Shaping a nanobody against a Sel1 repeat protein

The target is a Sel1 repeat protein from Enterobacteriaceae: MKYLFLFLLVFTSGAAVATEPGSQYQQQAEAGDRRAQYYLADTWVSSGDYQKAEYWAQKAAAQGDGDALALLAQLKIRNPQQADYPQARQLAEKAVEAGSKSGEIVLARVLVNRQAGATDVAHAITLLQDAARDSESDAAVDAQMLLGLIYASGVHGPEDDVKASEYFKGSSSLSRTAMPNTGPG

The starting binder is a nanobody: EVQLVESGGGLVQPGGSLTLSCAASGFTFRNYTMAWYRQAPGKKRELVAGILSKAFPNYADSVKGRFTISRDNAKNSVYLQMNSLRAEDTAVYYCAAREAFSPDPDKYQYWGQGTLVTVSS

The two are predicted to dock like this:
């Protein structure tokens, strides 16, 4: 009975620590820990606070974090109406140089988008195939989704519905709530 | 300047058929997922059908088997064939476009002004 009362007091506190996304990384991130800064930024993306995500991603990227560079690149193209494709490309290229698989995903998005200038779909496929290789990471899920879109849309050549379906099946096994109604039937 | 222009709405009897069209301009059409949404009076706007390509349409459960979405990339157009219409299909129908390769796939960026479909009982 005593421990139930203490638990309730924590949830009614005016401090938002118990409800703040990524609070387990906050002290380390403030102390300059590069990986904590990236994880905190990634947590803010998941919570939809893109200003806080950018703030912490910029700190991690300044320390050479490849995944943070990829996150910043993705923020630059998140809204297609306001996208900065030249800046996203530069950040994504630096992320790939730093070994980031998330960087490969974002660079591939830029390489297939005609609004970003001349396309290089073959290079995008190579990057996505590398990101998809034998990984349970979020990058492998995203890579399979993008490969499916490339073959379904025909941006590489004739549409290949069989390949598209196979890639979509691989990507959907991990996406529980965010899968759009535009997937394979 | 992006434009989505719907046409083909009107008054139709229950059990009847209607075809909606949407002409798109101002973007690379094949790079976009196209959709039809509808909004009945006093209700939230809801997805009716979406289409990435000929092989990848999707439908709301309430319209499966009755409605068919299609697209013609050469004409930059998307269509909604509506069969076996019911009073509950009465709504303003909107054409919408979402960039297929964007990182946020649930967000449609461009919307038409809508076309009214009335199914009188």
């Amino acid at each position: 009975m005593k421990y139930l009362f203490l638990f309730l007091l924590v949830f009614t506190s005016g401090a938002a620590v118990a409800t703040e996304p990524g609070s387990q990384y906050q002290q380390q991130a403030e102390a300059g820990d590069r990986r904590a800064q990236y994880y905190l930024a990634d947590t803010w993306v998941s919570s939809g606070d893109y200003q806080k995500a950018e703030y912490w991603a910029q700190k991690a990227a300044a320390q050479g974090d490849g995944d943070a560079l990829a996150l910043l690149a993705q923020l630059k193209i998140r809204n297609p109406q306001q996208a900065d494709y030249p800046q996203a490309r530069q950040l994504a290229e630096k992320a790939v140089e730093a070994g980031s698989k998330s960087g490969e995903i974002v660079l591939a998005r830029v390489l297939v988008n005609r609004q970003a200038g001349a396309t290089d779909v073959a290079h995008a496929i190579t990057l996505l195939q590398d990101a998809a290789r034998d990984s349970e990471s979020d990058a492998a899920v995203d890579a399979q989704m993008l490969l499916g879109l490339i073959y379904a849309s025909g941006v590489h050549g004739p549409e290949d519905d069989v390949k598209a379906s196979e890639y979509f099946k691989g990507s959907s096994s991990l996406s529980r709530t965010a899968m759009p109604n535009t997937g394979p039937g | 300047e992006v434009q989505l222009v719907e046409s083909g709405g009107g008054l139709v009897q229950p059990g009847g058929s209607l075809t909606l069209s949407c002409a798109a301009s101002g973007f690379t059409f094949r790079n976009y997922t196209m959709a039809w949404y509808r909004q009945a009076p006093g209700k939230k706007r809801e997805l009716v059908a979406g289409i990435l390509s000929k092989a990848f349409p999707n439908y709301a459960d309430s319209v499966k088997g009755r409605f068919t979405i299609s697209r013609d990339n050469a004409k930059n157009s998307v269509y909604l064939q509506m069969n076996s219409l019911r009073a509950e299909d009465t709504a303003v129908y909107y054409c919408a476009a979402r960039e297929a390769f964007s990182p946020d796939p649930d967000k449609y960026q461009y919307w038409g002004q809508g076309t009214l479909v009335t199914v009188s009982s």

Numbering runs sequentially along each chain, not by an antibody scheme. All structures and outcomes here are computed, not measured.

The nanobody's CDR1 loop starts beside target Arg114, CDR2 lies against the helical surface around target Ala152 and Phe168, and CDR3 spans target residues from Ile77 to Val155. Each step swaps binder residues in the current lead, the best design so far.

What happens with Thr28 to Asp and Pro57 to Thr? Thr28 rests against target Arg114, and Pro57 grazes target Gly183.

Result: Predicted affinity increases greatly, and this becomes the current lead. The pose shifts, Thr57 brushes target Met179, and Asp28 forms a salt bridge with target Arg114, a plausible source of the gain.

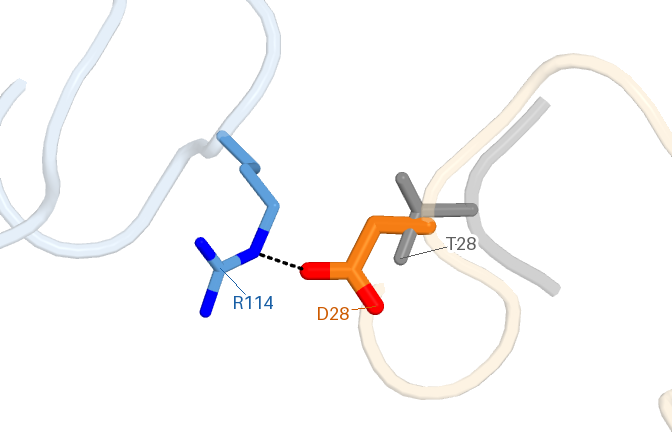
Thr28 to Asp beside target Arg114, with the old side chain gray, the new one orange and target residues blue. Dashes in these pictures mark polar contacts in a single prediction; the text counts only contacts that most of the models share.

What about Asn58 to Phe with Tyr108 to Thr? Asn58 touches target Met179 and hydrogen-bonds to the backbone of target Pro180, a residue Tyr108 also contacts.

Result: Computed binding goes down sharply, so neither swap stays. Thr108 meets target Pro80 instead. Phe58 cannot make the side-chain hydrogen bond, which may contribute.

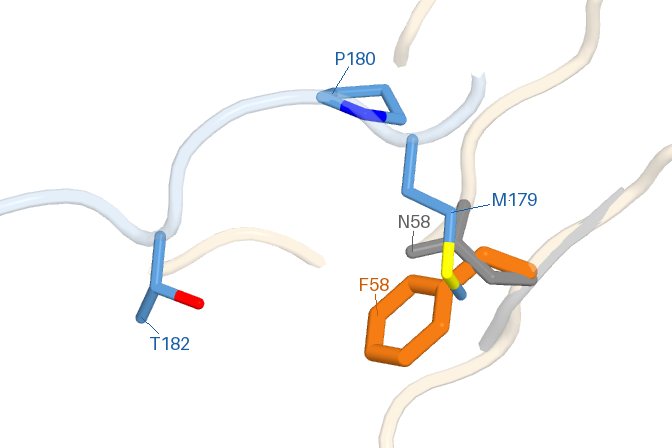
Asn58 to Phe near target Met179, Pro180 and Thr182.

How do Leu52 to Ile and Glu99 to Gly fare? Leu52 sits against target Leu149 and Ala152; Glu99 touches target Pro80 and hydrogen-bonds to target Asn113.

Result: Predicted binding is stronger, and both swaps carry forward. Ile52 adds target Ala178 and Met179 to its contacts, while Gly99 has no steady partner. Better hydrophobic fit or a freer CDR3 could be responsible.

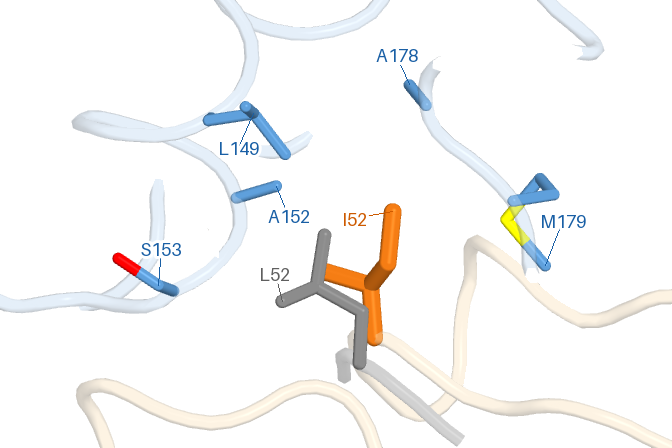
Leu52 to Ile among target Leu149, Ala152, Ala178 and Met179.

Thr57 only brushes target Met179, as Ala100 does target Leu149. What follows from Thr57 to Tyr and Ala100 to Val?

Result: Predicted affinity decreases, and the lead stands. Val100 settles against target Leu149, but Tyr57 finds no lasting contact and binder Pro103 leaves target Arg78. The pose shifts, perhaps to accommodate the bulk.

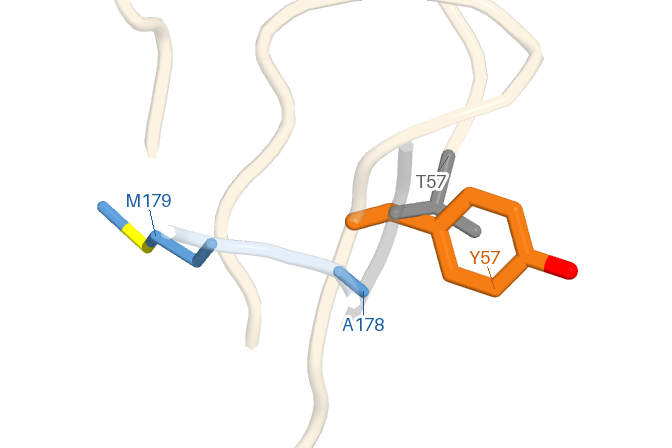
Thr57 to Tyr near target Ala178 and Met179.

And Asn31 to His with Ser102 to Trp? Asn31 lightly touches the target around Val112, and the backbone of Ser102 hydrogen-bonds to target Arg109.

Result: Predicted binding is much weaker, and the pair is dropped. His31 bonds to the backbone of target Val112, and Trp102 covers target Ile77 through Pro80. Binder Pro103 loses target Arg78, so tryptophan may crowd its neighbor.

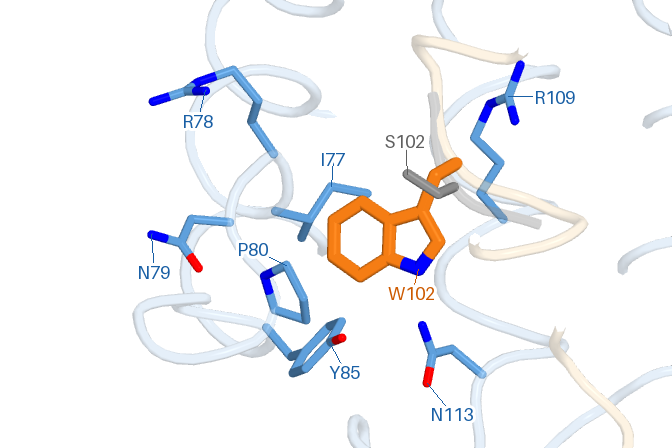
Ser102 to Trp beside target Ile77 through Pro80 and Arg109.

What if the step combines Asp28 to Thr, Pro105 to Ser and Lys107 to Glu? Asp28 pairs with target Arg114, Pro105 has no steady partner, and Lys107 lies near the like-charged target Arg78.

Result: Computed binding goes down, leaving the lead unchanged. Ser105 and Glu107 make no lasting contact. Losing the Asp28 salt bridge may outweigh both the relieved repulsion and a new bridge from binder Arg30 to target Glu159.

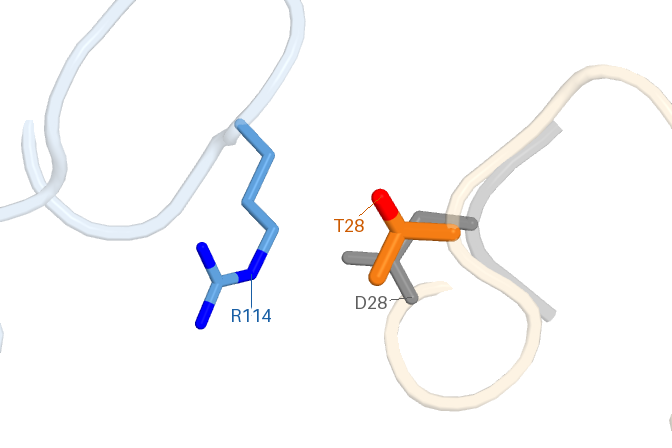
Asp28 to Thr beside target Arg114.

Phe101 nestles among target Val112, Leu149, Ile150 and Val155, its backbone bonded to target Arg109; Asp106 touches target Thr182. What do Phe101 to Pro and Asp106 to Glu do?

Result: Predicted affinity decreases steeply, and both are discarded. The binder cannot be placed reliably, so its contacts are unknown. Proline lacks both the aromatic ring and a backbone NH, either of which might matter.

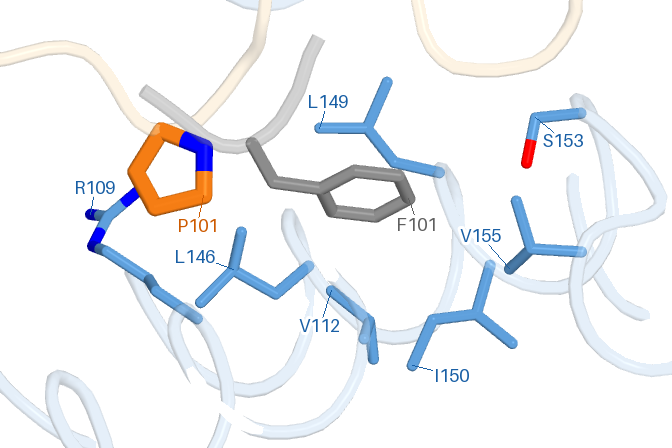
Phe101 to Pro, overlaid on the earlier pose, near target Arg109, Val112 and Leu149.

How about Phe101 to Val at that same patch, together with Arg98 to Ser? Arg98 leans on target Pro180.

Result: Predicted binding is again far weaker, with no dependable pose, and the lead holds. Valine may be too small for the patch, though the loss of Arg98 could also count.

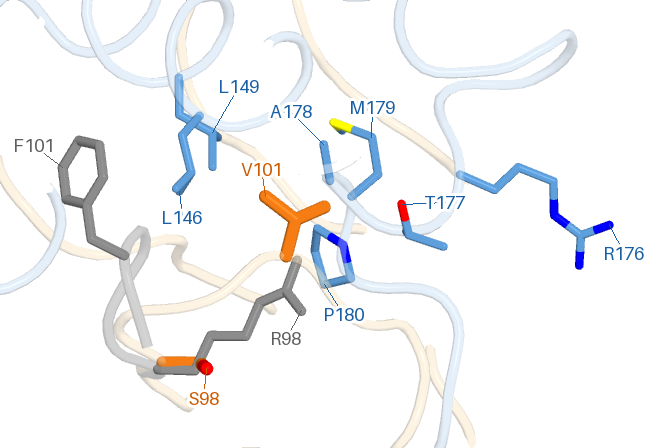
Phe101 to Val and Arg98 to Ser, overlaid on the earlier pose, near target Leu149 and Pro180.

What comes of Thr33 to Lys, Ala100 to Leu and Asp106 to Ser? Thr33 has no steady contact, Ala100 grazes target Leu149, and Asp106 meets target Thr182.

Result: Computed binding goes up, giving a new lead. The new side chains only skim the target and explain little. A shifted pose, with binder Ser53 bonding to the backbone of target Ala152, may help.

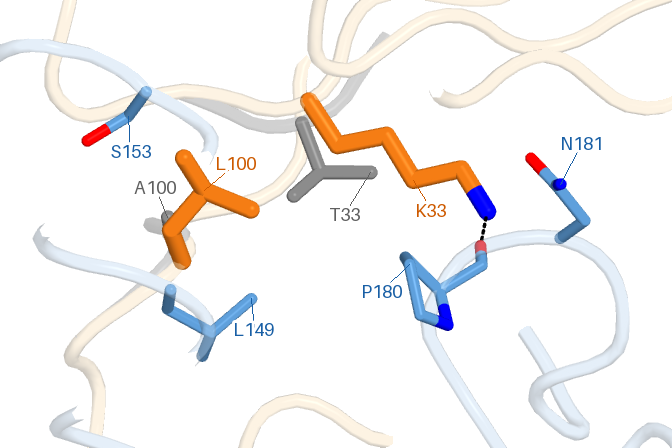
Thr33 to Lys and Ala100 to Leu near target Leu149, Ser153 and Asn181.

Lys33 now brushes target Asn181, and Ser102 keeps its backbone bond to target Arg109. Where do Lys33 to Ser and Ser102 to Asp take us?

Result: Predicted affinity decreases, so neither is kept. Ser33 loses contact, while Asp102 adds target Pro80. The pose moves, and binder Asn31 and Ser53 lose hydrogen bonds to the target backbone, possibly outweighing gains elsewhere.

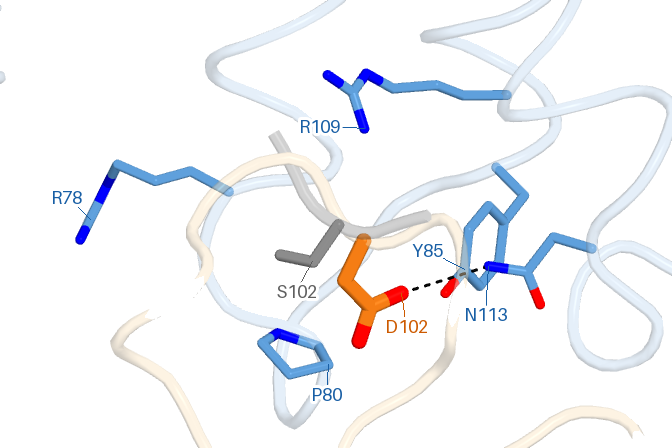
Ser102 to Asp near target Arg78, Pro80 and Arg109.

What of Phe101 to Tyr with Tyr108 to Asn? Phe101 occupies its hydrophobic patch, and Tyr108 now rests on target Gly185.

Result: Predicted binding is weaker, and the lead remains. Tyr101 hydrogen-bonds to target Ser153 and the backbone of target Leu149 but loses target Val155, while Asn108 has no steady partner. The hydroxyl may suit this greasy patch poorly, or the ring at 108 may be missed.

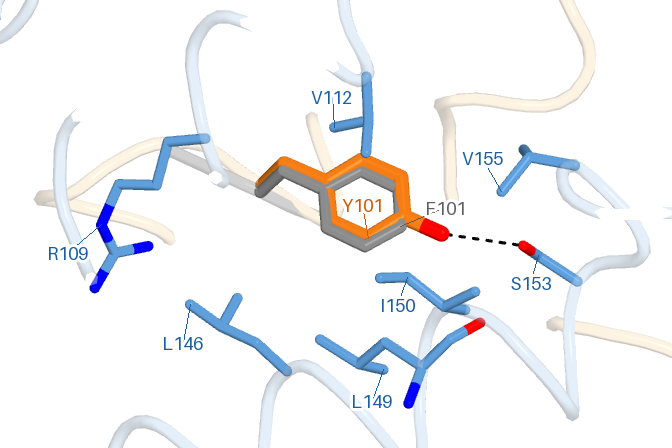
Phe101 to Tyr among target Leu149, Ser153 and Val155.

Ala55 touches target Asp161, and Pro103 lies against target Gln74, Ile77, Arg78 and Arg109. How do Ala55 to His and Pro103 to Lys compare?

Result: Computed binding goes down a long way, and both are set aside. His55 keeps its partner, but Lys103 retains only target Gln74. A flexible cation probably fits poorly beside the target's arginines.

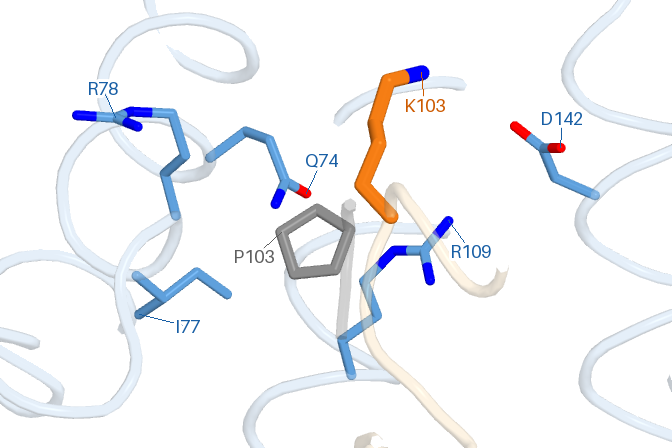
Pro103 to Lys near target Gln74, Ile77, Arg78 and Arg109.

What changes with Lys33 to Ile and Ile52 to Leu? Lys33 grazes target Asn181, and Ile52 now contacts target Ala152 and Pro180.

Result: Predicted affinity decreases sharply, so the lead stays. Ile33 picks up target Pro180 as Leu52 loses it. Binder Asn31 and Ser53 again lose their bonds to the target backbone, suggesting less well seated loops.

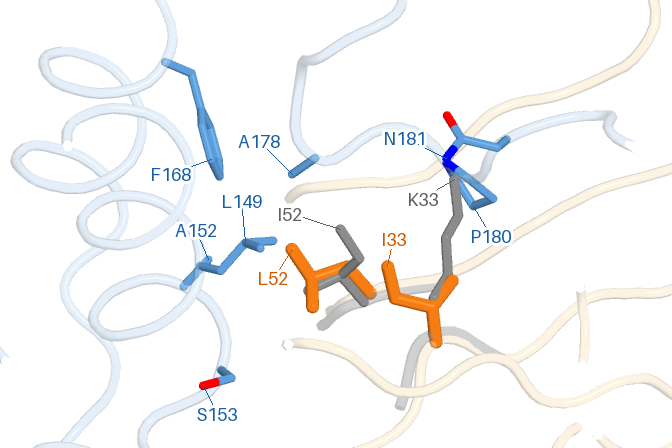
Ile52 to Leu and Lys33 to Ile near target Ala152, Pro180 and Asn181.

Arg98 currently has no steady partner, and Asp104 just reaches target Arg78. What do Arg98 to Leu and Asp104 to Glu bring?

Result: Predicted binding is stronger, and this becomes the current lead. Leu98 lies against target Thr177 and Met179, and a shifted pose brings binder Lys33, Ala35 and Tyr37 onto that methionine. The longer Glu104 forms a salt bridge with target Arg78. Burial and charge pairing may both contribute.

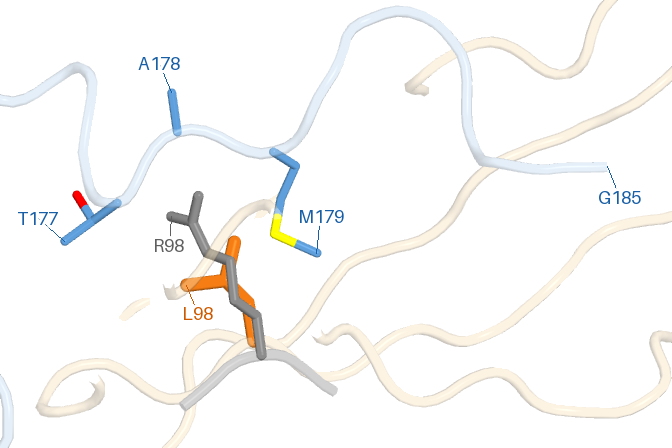
Arg98 to Leu beside target Thr177 and Met179.

How does the design respond to Asp28 to Thr, Asn31 to Leu and Lys33 to Thr? Asp28 pairs with target Arg114, while Asn31 and Lys33 bond to the target backbone at Val112 and Thr177, respectively.

Result: Computed binding goes down, and the swaps are dropped. Thr33 bonds to the backbone of target Ala178, but those earlier links vanish and packing around target Met179 thins, which likely explains the decline.

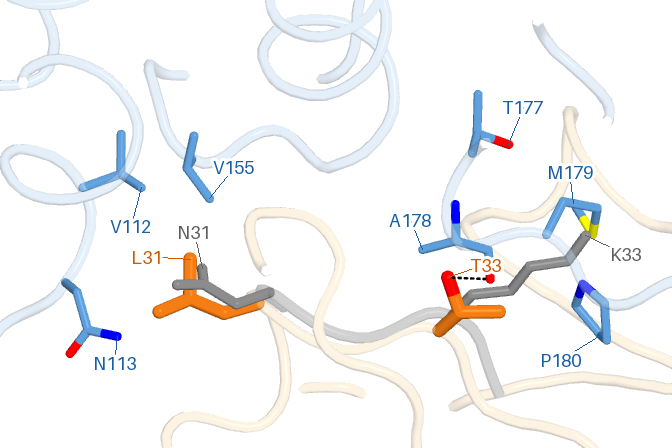
Lys33 to Thr and Asn31 to Leu near target Val112, Thr177 and Ala178.

The best design overall is the lead that gains Leu98 and Glu104, also carrying Asp28, Lys33, Ile52, Thr57, Gly99, Leu100 and Ser106. Its predicted binding is far stronger than the start's, and its interface is modelled with confidence.

Its sequence is: EVQLVESGGGLVQPGGSLTLSCAASGFDFRNYKMAWYRQAPGKKRELVAGIISKAFTNYADSVKGRFTISRDNAKNSVYLQMNSLRAEDTAVYYCAALGLFSPEPSKYQYWGQGTLVTVSS

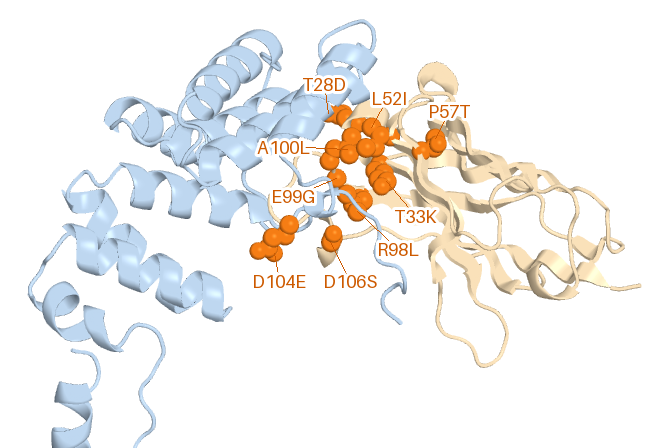
The whole final complex, with the target pale blue, the binder pale orange and side chains that differ from the start as orange spheres.

So what does this target want? The predictions favor Phe101 on the hydrophobic patch of target Val112, Leu149, Ile150 and Val155, followed by a small Ser102 and a compact Pro103 beside target Arg109. They favor acidic side chains at binder positions 28 and 104, facing target Arg114 and Arg78, and Leu98 with Lys33 around target Met179. Binder Ile52 and the never-varied Phe56 cover target Ala152.

They disfavor replacing Phe101, putting bulk or charge at 102, placing lysine at 103, or giving up the Asp28 salt bridge, and added contacts alone do not ensure stronger predicted binding. Because every step combines swaps, each preference for a single position remains an inference.